# Mutations in a minibinder against a calponin-homology domain

The target was a calponin-homology (CH) domain-containing protein from Rhabditida.

Target sequence: MAARTNMFKQMDRVNSSTSPRLMNPNSIKDALLRWVQSRIQGYPNVNVTNFSSSWADGMAFCALIHRFAPDAFDFNKLDAKNRRQNFELAFRVAEEHGICPLLEVDDMILMGDRPDWKCVFTYVQCFYKQFRDHP

Starting binder sequence: QLLKKFRAFYVYFKKKSDEGGKYDKAVVFMSPKEIRLFLIGKNRYKEYRAKTLEEVEEWLKKLGIEAEFVELPDTE

Predicted structure:
Amino acid sequence: MAARTNMFKQMDRVNSSTSPRLMNPNSIKDALLRWVQSRIQGYPNVNVTNFSSSWADGMAFCALIHRFAPDAFDFNKLDAKNRRQNFELAFRVAEEHGICPLLEVDDMILMGDRPDWKCVFTYVQCFYKQFRDHP
Amino acid sequence: QLLKKFRAFYVYFKKKSDEGGKYDKAVVFMSPKEIRLFLIGKNRYKEYRAKTLEEVEEWLKKLGIEAEFVELPDTE
């Protein structure tokens, strides 16, 4: 009870204190989205416009990790229809390259065509943190 | 039947001991089946799985981490 009460108080305080300190949340999402788009420019049949449906077939994750690990696999052999295989490949290679494995394949499959944007956004930020100094 | 809704929190460290000094931030994912705490530092991470937020708080206390939680909104 006391620990739960403290957590509720922390959440209330954080909500009150984070609005003026954090930049516009939409601008943070837009900046990350533009970074992704810039890094995967040139990858065929991958069009990232959000942090939900654009990631549902796993191809965007494959493109993003391949951009930073081009020798890990052949992107041109992938098929958007093979969602589970695409997630398994991307998440494994990303973890091998230091990306915290926040997402599980089963959760992405369960979420279907509209994965939860918060989960995807948080995971993609790990890519940015790891690769922001990469050319 | 639980909702298919996920909740995500960024955990910002306000104060940390030497044990927690290896990590810079944490993320908490709450799924319908479990709660996962990730501690994230430079080139390292540690995952803890929990059933309650109280367990997450206990892990943070064990590492000497005083933290501020920021929940991400449901809408983009």

All structures and binding effects described here were computed, not measured in a laboratory.

Trial 1. The starting binder, serving as the first template, was mutated from Y to R at position 45 and P to E at position 73. Y45 had hydrogen-bonded to target E95 and rested against C100 and P101, while P73 had contacted target W117. The target was predicted to find this variant a far looser partner. No reliable binding mode emerged. Placing charges at these two largely nonpolar contacts may have been costly.

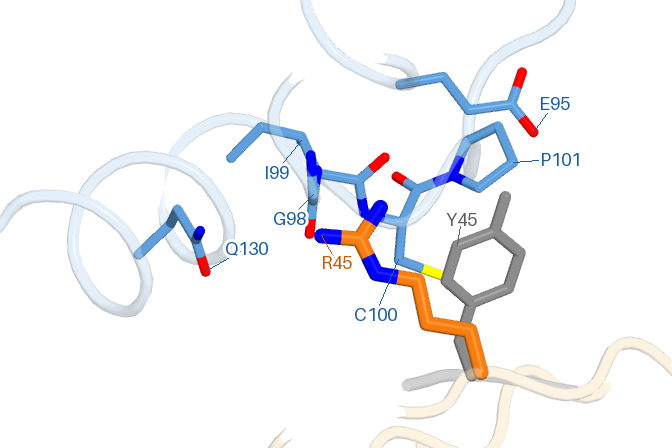
Y to R at position 45, overlaid on the template's pose near target E95, C100 and P101, with the old side chain gray, the new one orange and target residues blue. Dashes in these pictures mark polar contacts in a single prediction; only those that persist from model to model count as bonds in the text.

Trial 2. The mutations were R to N at position 36 and F to T at position 38. R36 had bonded to the backbone of target P101 and L102 and formed a salt bridge with E104, and F38 had covered target C100 to L102. The pair appeared to hurt predicted binding severely. The binder could not be placed reliably, perhaps because the shorter residues supplied neither the charge nor the nonpolar cover for this loop.

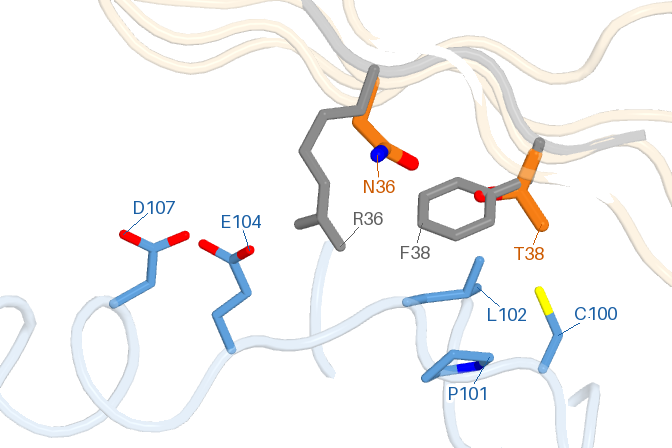
R to N at position 36 and F to T at position 38, overlaid near target P101, L102 and E104.

Trial 3. I to A at position 40 was combined with E to K at position 68. I40 had lain against target C100, whereas E68 had no stable partner. The computed effect on binding was strongly negative. No dependable complex was obtained, and the loss of nonpolar bulk could not be separated from the charge reversal.

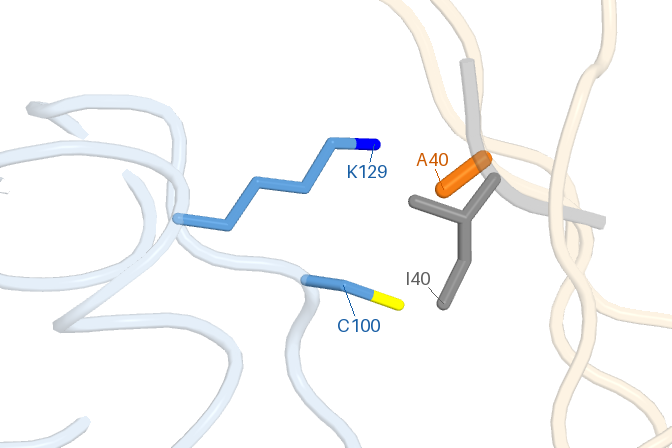
I to A at position 40, overlaid near target C100 and K129.

Trial 4. The mutations were R to K at position 36, which gripped target P101, L102 and E104, and V to P at position 70, which touched target V14. Incorporating them was predicted to reduce affinity. In a shifted pose, K36 kept the E104 salt bridge and the L102 bond but lost the P101 bond, and P70 made no lasting contact. Lysine's more limited hydrogen bonding, or proline's disruption of a strand, may have been responsible.

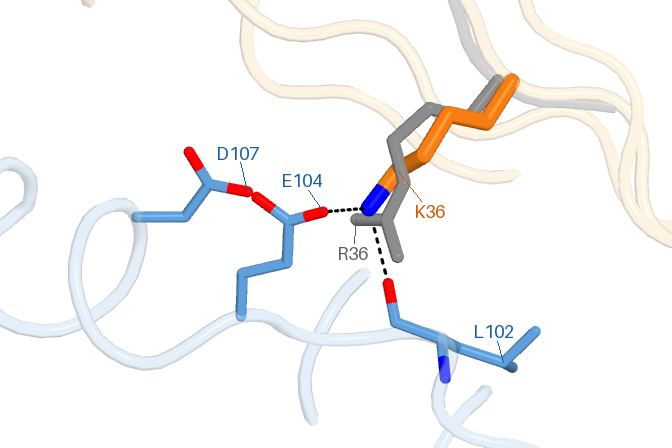
R to K at position 36 near target L102 and E104, with the old binder laid onto the new pose.

Trial 5. A single mutation, K to L at position 4, replaced a loop residue that only grazed target L110. The modelled interface became much stronger. L4 settled against target D107, L110 and M111, and the repositioned binder gained hydrogen bonds from F6 to target D116 and from E76 to target F51. Leucine probably suited the nonpolar L110 and M111 better than a charged lysine. This variant became the template.

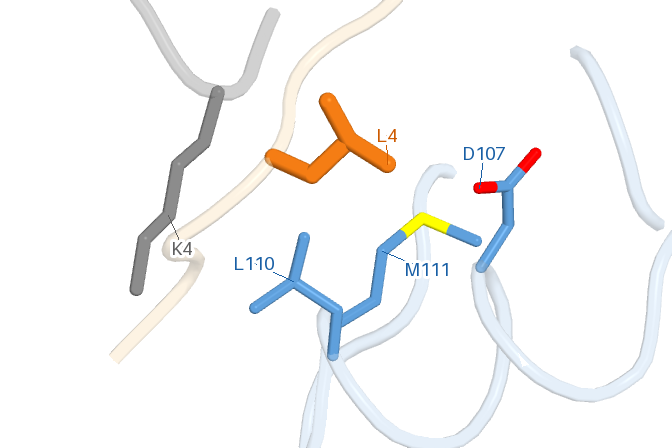
K to L at position 4, with target D107, L110 and M111.

Trial 6. The mutations were L to S at position 2 and Y to D at position 10. L2 had brushed target M111 and R114, and Y10 had hydrogen-bonded to target T122 and Q125. Against the template, the variant was predicted to be far worse. S2 had no stable contact, D10 only skimmed target M11, and L4 lost part of its patch. Aspartate was probably too short to replace tyrosine.

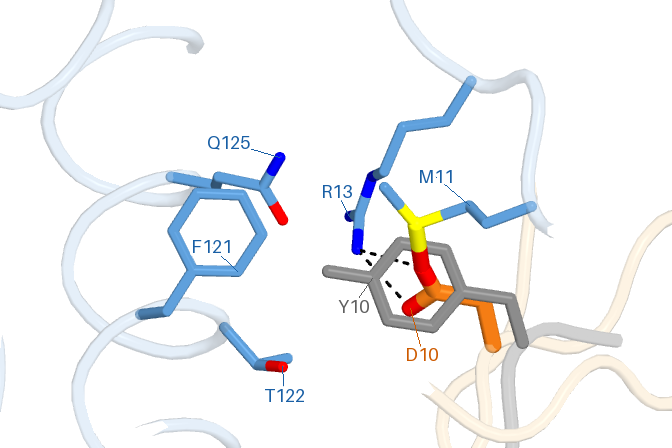
Y to D at position 10, with target M11, T122 and Q125.

Trial 7. R to P at position 7 accompanied Y to L at position 12, both in the first strand. R7 had lightly touched target K118, and Y12 had no consistent contact. The target was expected to hold this variant far more loosely. No trustworthy pose was found. The sparse original contacts did not explain this, although proline may have distorted the strand.

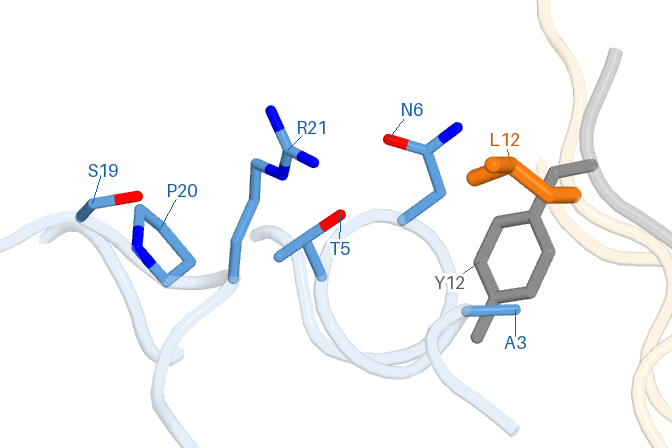
Y to L at position 12, with target S19, P20 and R21.

Trial 8. E to A at position 68 altered a fifth-strand residue with no stable target contact. The mutation appeared to harm predicted binding greatly. A68 likewise had no partner, but the binder moved and L4 left target D107, L110 and M111. Local contacts did not explain that movement.

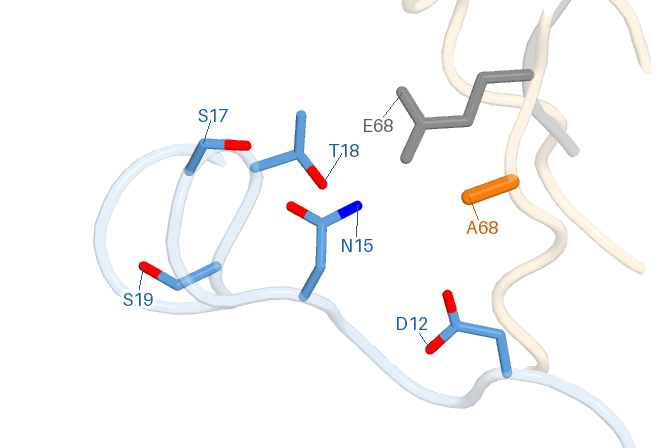
E to A at position 68, with target N15, S17 and T18.

Trial 9. The mutations were R to G at position 49 and D to A at position 74. R49 had formed a salt bridge with target E104, and D74 one with target K118, along with a backbone bond to W117. The predicted effect was strongly negative. The model gave no credible arrangement, plausibly because two complementary charges were removed at once.

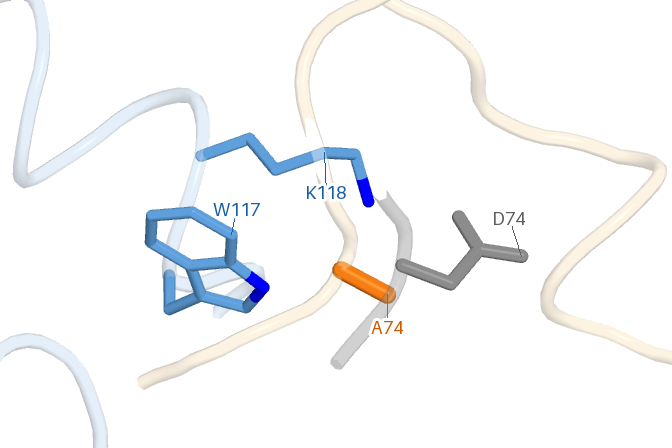
D to A at position 74, overlaid near target W117 and K118.

Trial 10. A to V at position 8 was paired with V to A at position 27. A8 had rested on target K118, and V27 on target L102 and T122. Incorporating both was predicted to boost affinity. V8 stayed on K118, while A27 only grazed T122. Redistributing bulk between the strands may have let the binder reseat, but the contacts showed no clear cause. Both mutations entered the template.

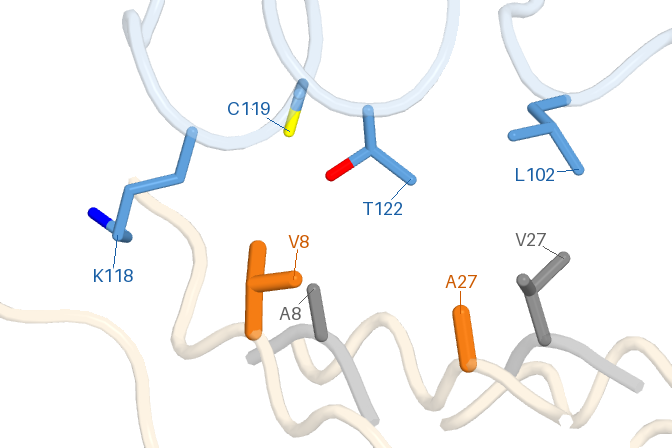
A to V at position 8 and V to A at position 27, with target L102, K118 and T122.

Trial 11. The mutations were F to M at position 6 and E to G at position 57. F6 had lain among target D107, M111, D116 and C119, while E57, in a helix, had no regular partner. The modelled interface became neither clearly stronger nor weaker. M6 kept D116, C119 and a backbone bond to target K118, suggesting that another large nonpolar residue could serve here. The template was retained.

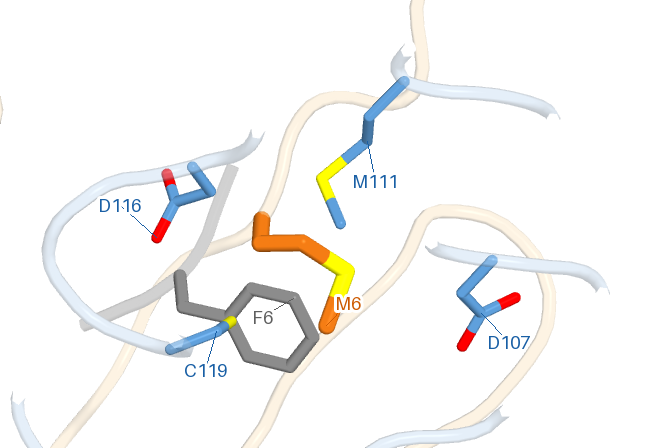
F to M at position 6, with target D107, M111, D116 and C119.

Trial 12. E to D at position 71 was combined with D to R at position 74. E71 had no stable contact, whereas D74 had engaged target W117 and K118. The prediction placed this variant far below the template. D71 took up a salt bridge with K118, but R74 only brushed target L22 and L4 was partly dislodged. Repulsion between arginine and K118 may have displaced the binder's tail.

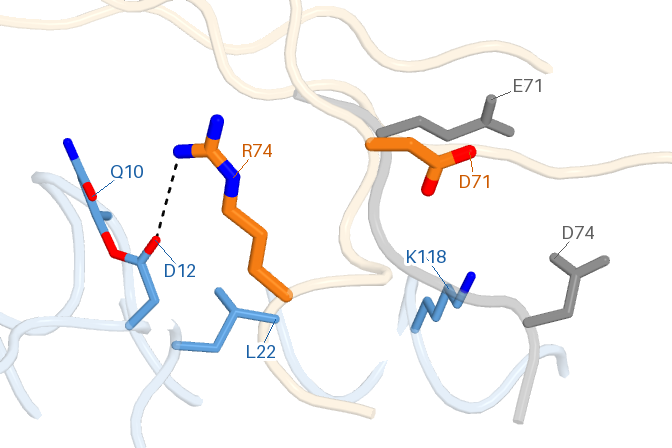
E to D at position 71 and D to R at position 74 near target L22 and K118, with the old binder laid onto the new pose.

Trial 13. The mutations were V to D at position 8, which lay against target K118, and E to L at position 57, which had no lasting contact. The target was predicted to find this a far looser partner. No reliable pose resulted. Despite the nearby lysine, aspartate may have been poorly tolerated in a partly buried site.

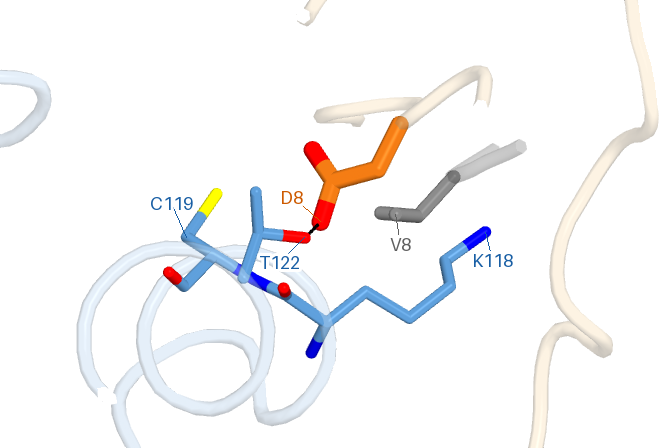
V to D at position 8, with target K118, C119 and T122.

Trial 14. F to Y at position 29 accompanied K to E at position 42. F29 had nestled among target L102, C119 and T122, and K42 had made a backbone bond to target K129. The pair seemed to hurt computed binding badly. Y29 kept only C119, and E42 scarcely reached K129. The added hydroxyl may have fitted poorly in this mostly nonpolar site.

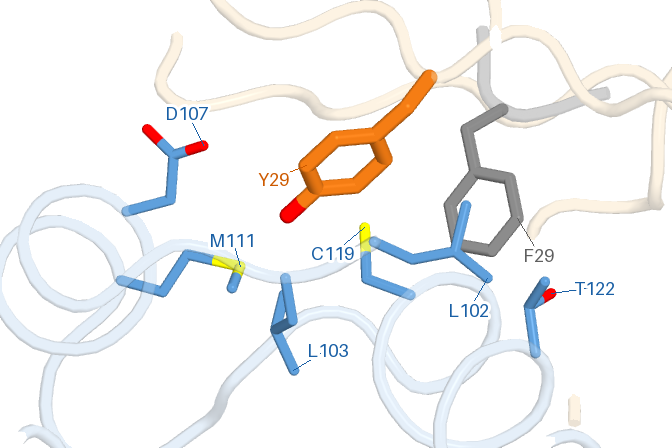
F to Y at position 29, with target L102, C119 and T122.

Trial 15. V to M at position 70 lengthened a residue that now only skimmed target M11. The predicted effect was about neutral. M70 reached target M23 and a few contacts appeared elsewhere, but this position seemed peripheral. The mutation was not carried forward.

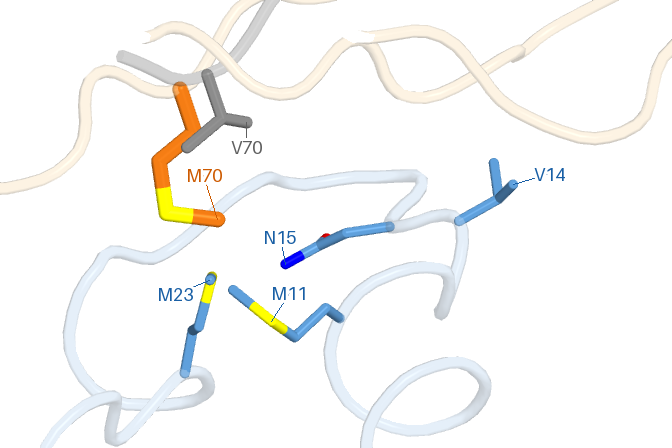
V to M at position 70, with target M11 and M23.

Trial 16. The mutations were Q to I at position 1, which had no stable partner, and R to D at position 7, which grazed target K118. Incorporating them was predicted to reduce affinity sharply. I1 remained unengaged, and D7 formed a salt bridge with K118, but the binder moved and L4 lost its patch. The new ion pair apparently could not offset that loss.

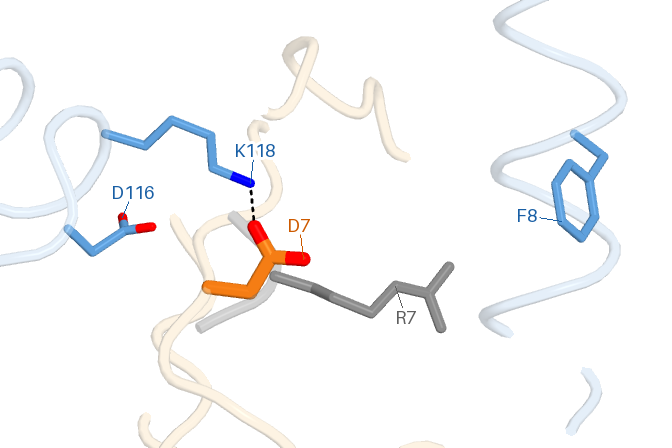
R to D at position 7, with target D116 and K118.

Trial 17. K to M at position 25 was paired with T to K at position 75. K25 had no consistent contact, and T75 had brushed target W117. The modelled interface became stronger. M25 lay against target N15, T122, Q125 and K129, while K75 remained marginal. An uncharged chain probably sat more comfortably beside K129, although methionine was not tested alone. Both mutations joined the template.

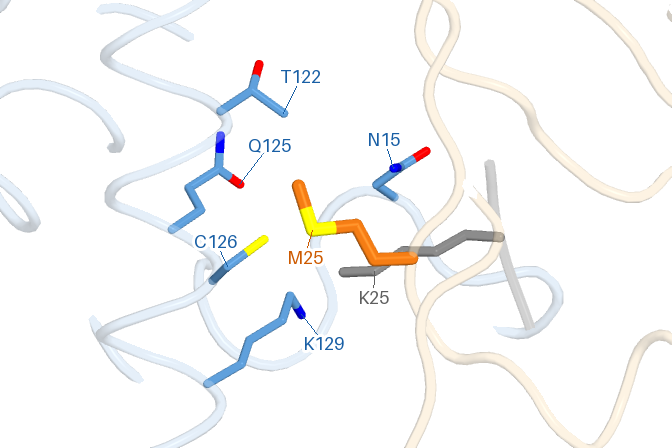
K to M at position 25, with target N15, T122, Q125 and K129.

Trial 18. The mutations were A to G at position 26, which lightly touched target N15, and R to F at position 36, which bound target P101, L102 and E104. The variant was computed to be far worse than the template. No convincing complex formed. Phenylalanine could not reproduce arginine's polar bonds, and glycine may have loosened the second strand.

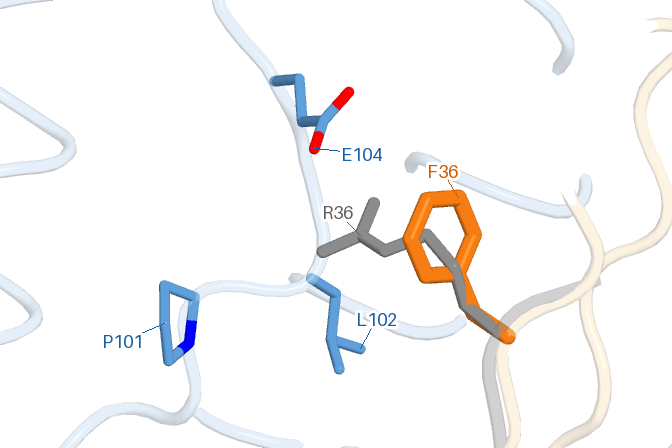
R to F at position 36, overlaid near target P101, L102 and E104.

Trial 19. L to Q at position 4 was combined with E to Q at position 76. L4 had covered target D107, L110 and M111, and E76 had contacted target W117 and the F51 backbone. The target was expected to find this variant a looser partner. Q4 only skimmed its patch, while Q76 kept W117 and exchanged F51 for target K29. Losing the nonpolar leucine was the likelier cause, consistent with trial 5.

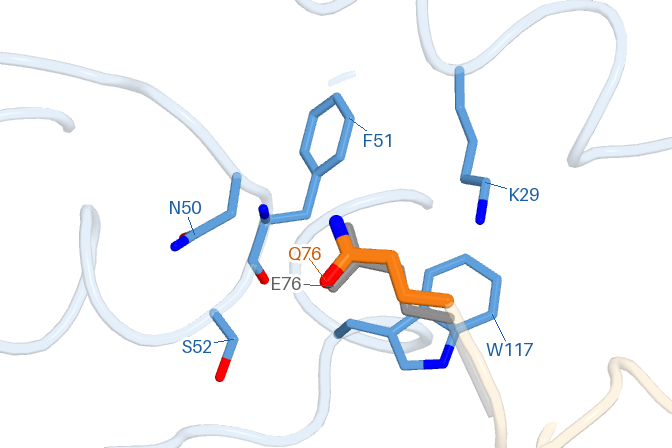
E to Q at position 76, with target K29, F51 and W117.

The best design was that of trial 17, predicted to bind far better than the starting binder through a confidently modelled interface. It carried L4, V8, M25, A27 and K75.

Final binder sequence: QLLLKFRVFYVYFKKKSDEGGKYDMAAVFMSPKEIRLFLIGKNRYKEYRAKTLEEVEEWLKKLGIEAEFVELPDKE

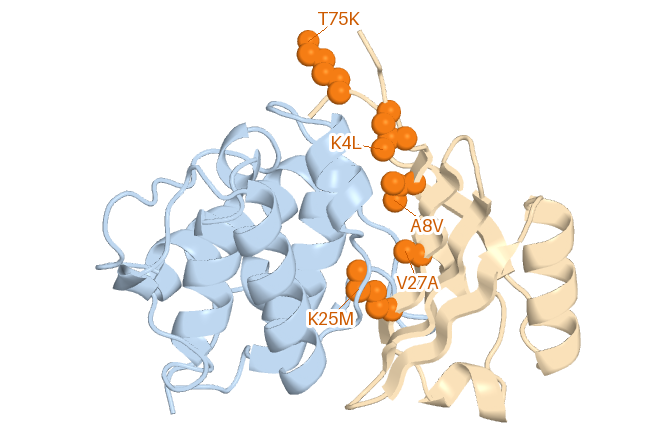
The final complex, with the target pale blue, the binder pale orange and side chains that differ from the start as orange spheres.

Overall, the predictions favored nonpolar binder side chains against the target's helices. Leucine at position 4, facing target L110 and M111, had the clearest support. The favored set also included phenylalanine or methionine at 6, a small nonpolar residue at 8, methionine at 25 and phenylalanine at 29, with tyrosine at 10 bonding to target T122 and Q125. Binder F38, I40 and Y45 covered the target's C100 to L102 loop.

The favored charges complemented the target: arginines at binder positions 36 and 49 for target E104, and aspartate at 74 for target K118. Glutamate at 68 also appeared worth keeping, and paired with target R21 in the final model. The predictions argued against polar or charged residues at nonpolar contacts, proline in strands, replacement of R36, and new salt bridges gained at the expense of the L4 contacts. Most of these preferences came from paired mutations, so individual contributions remained uncertain.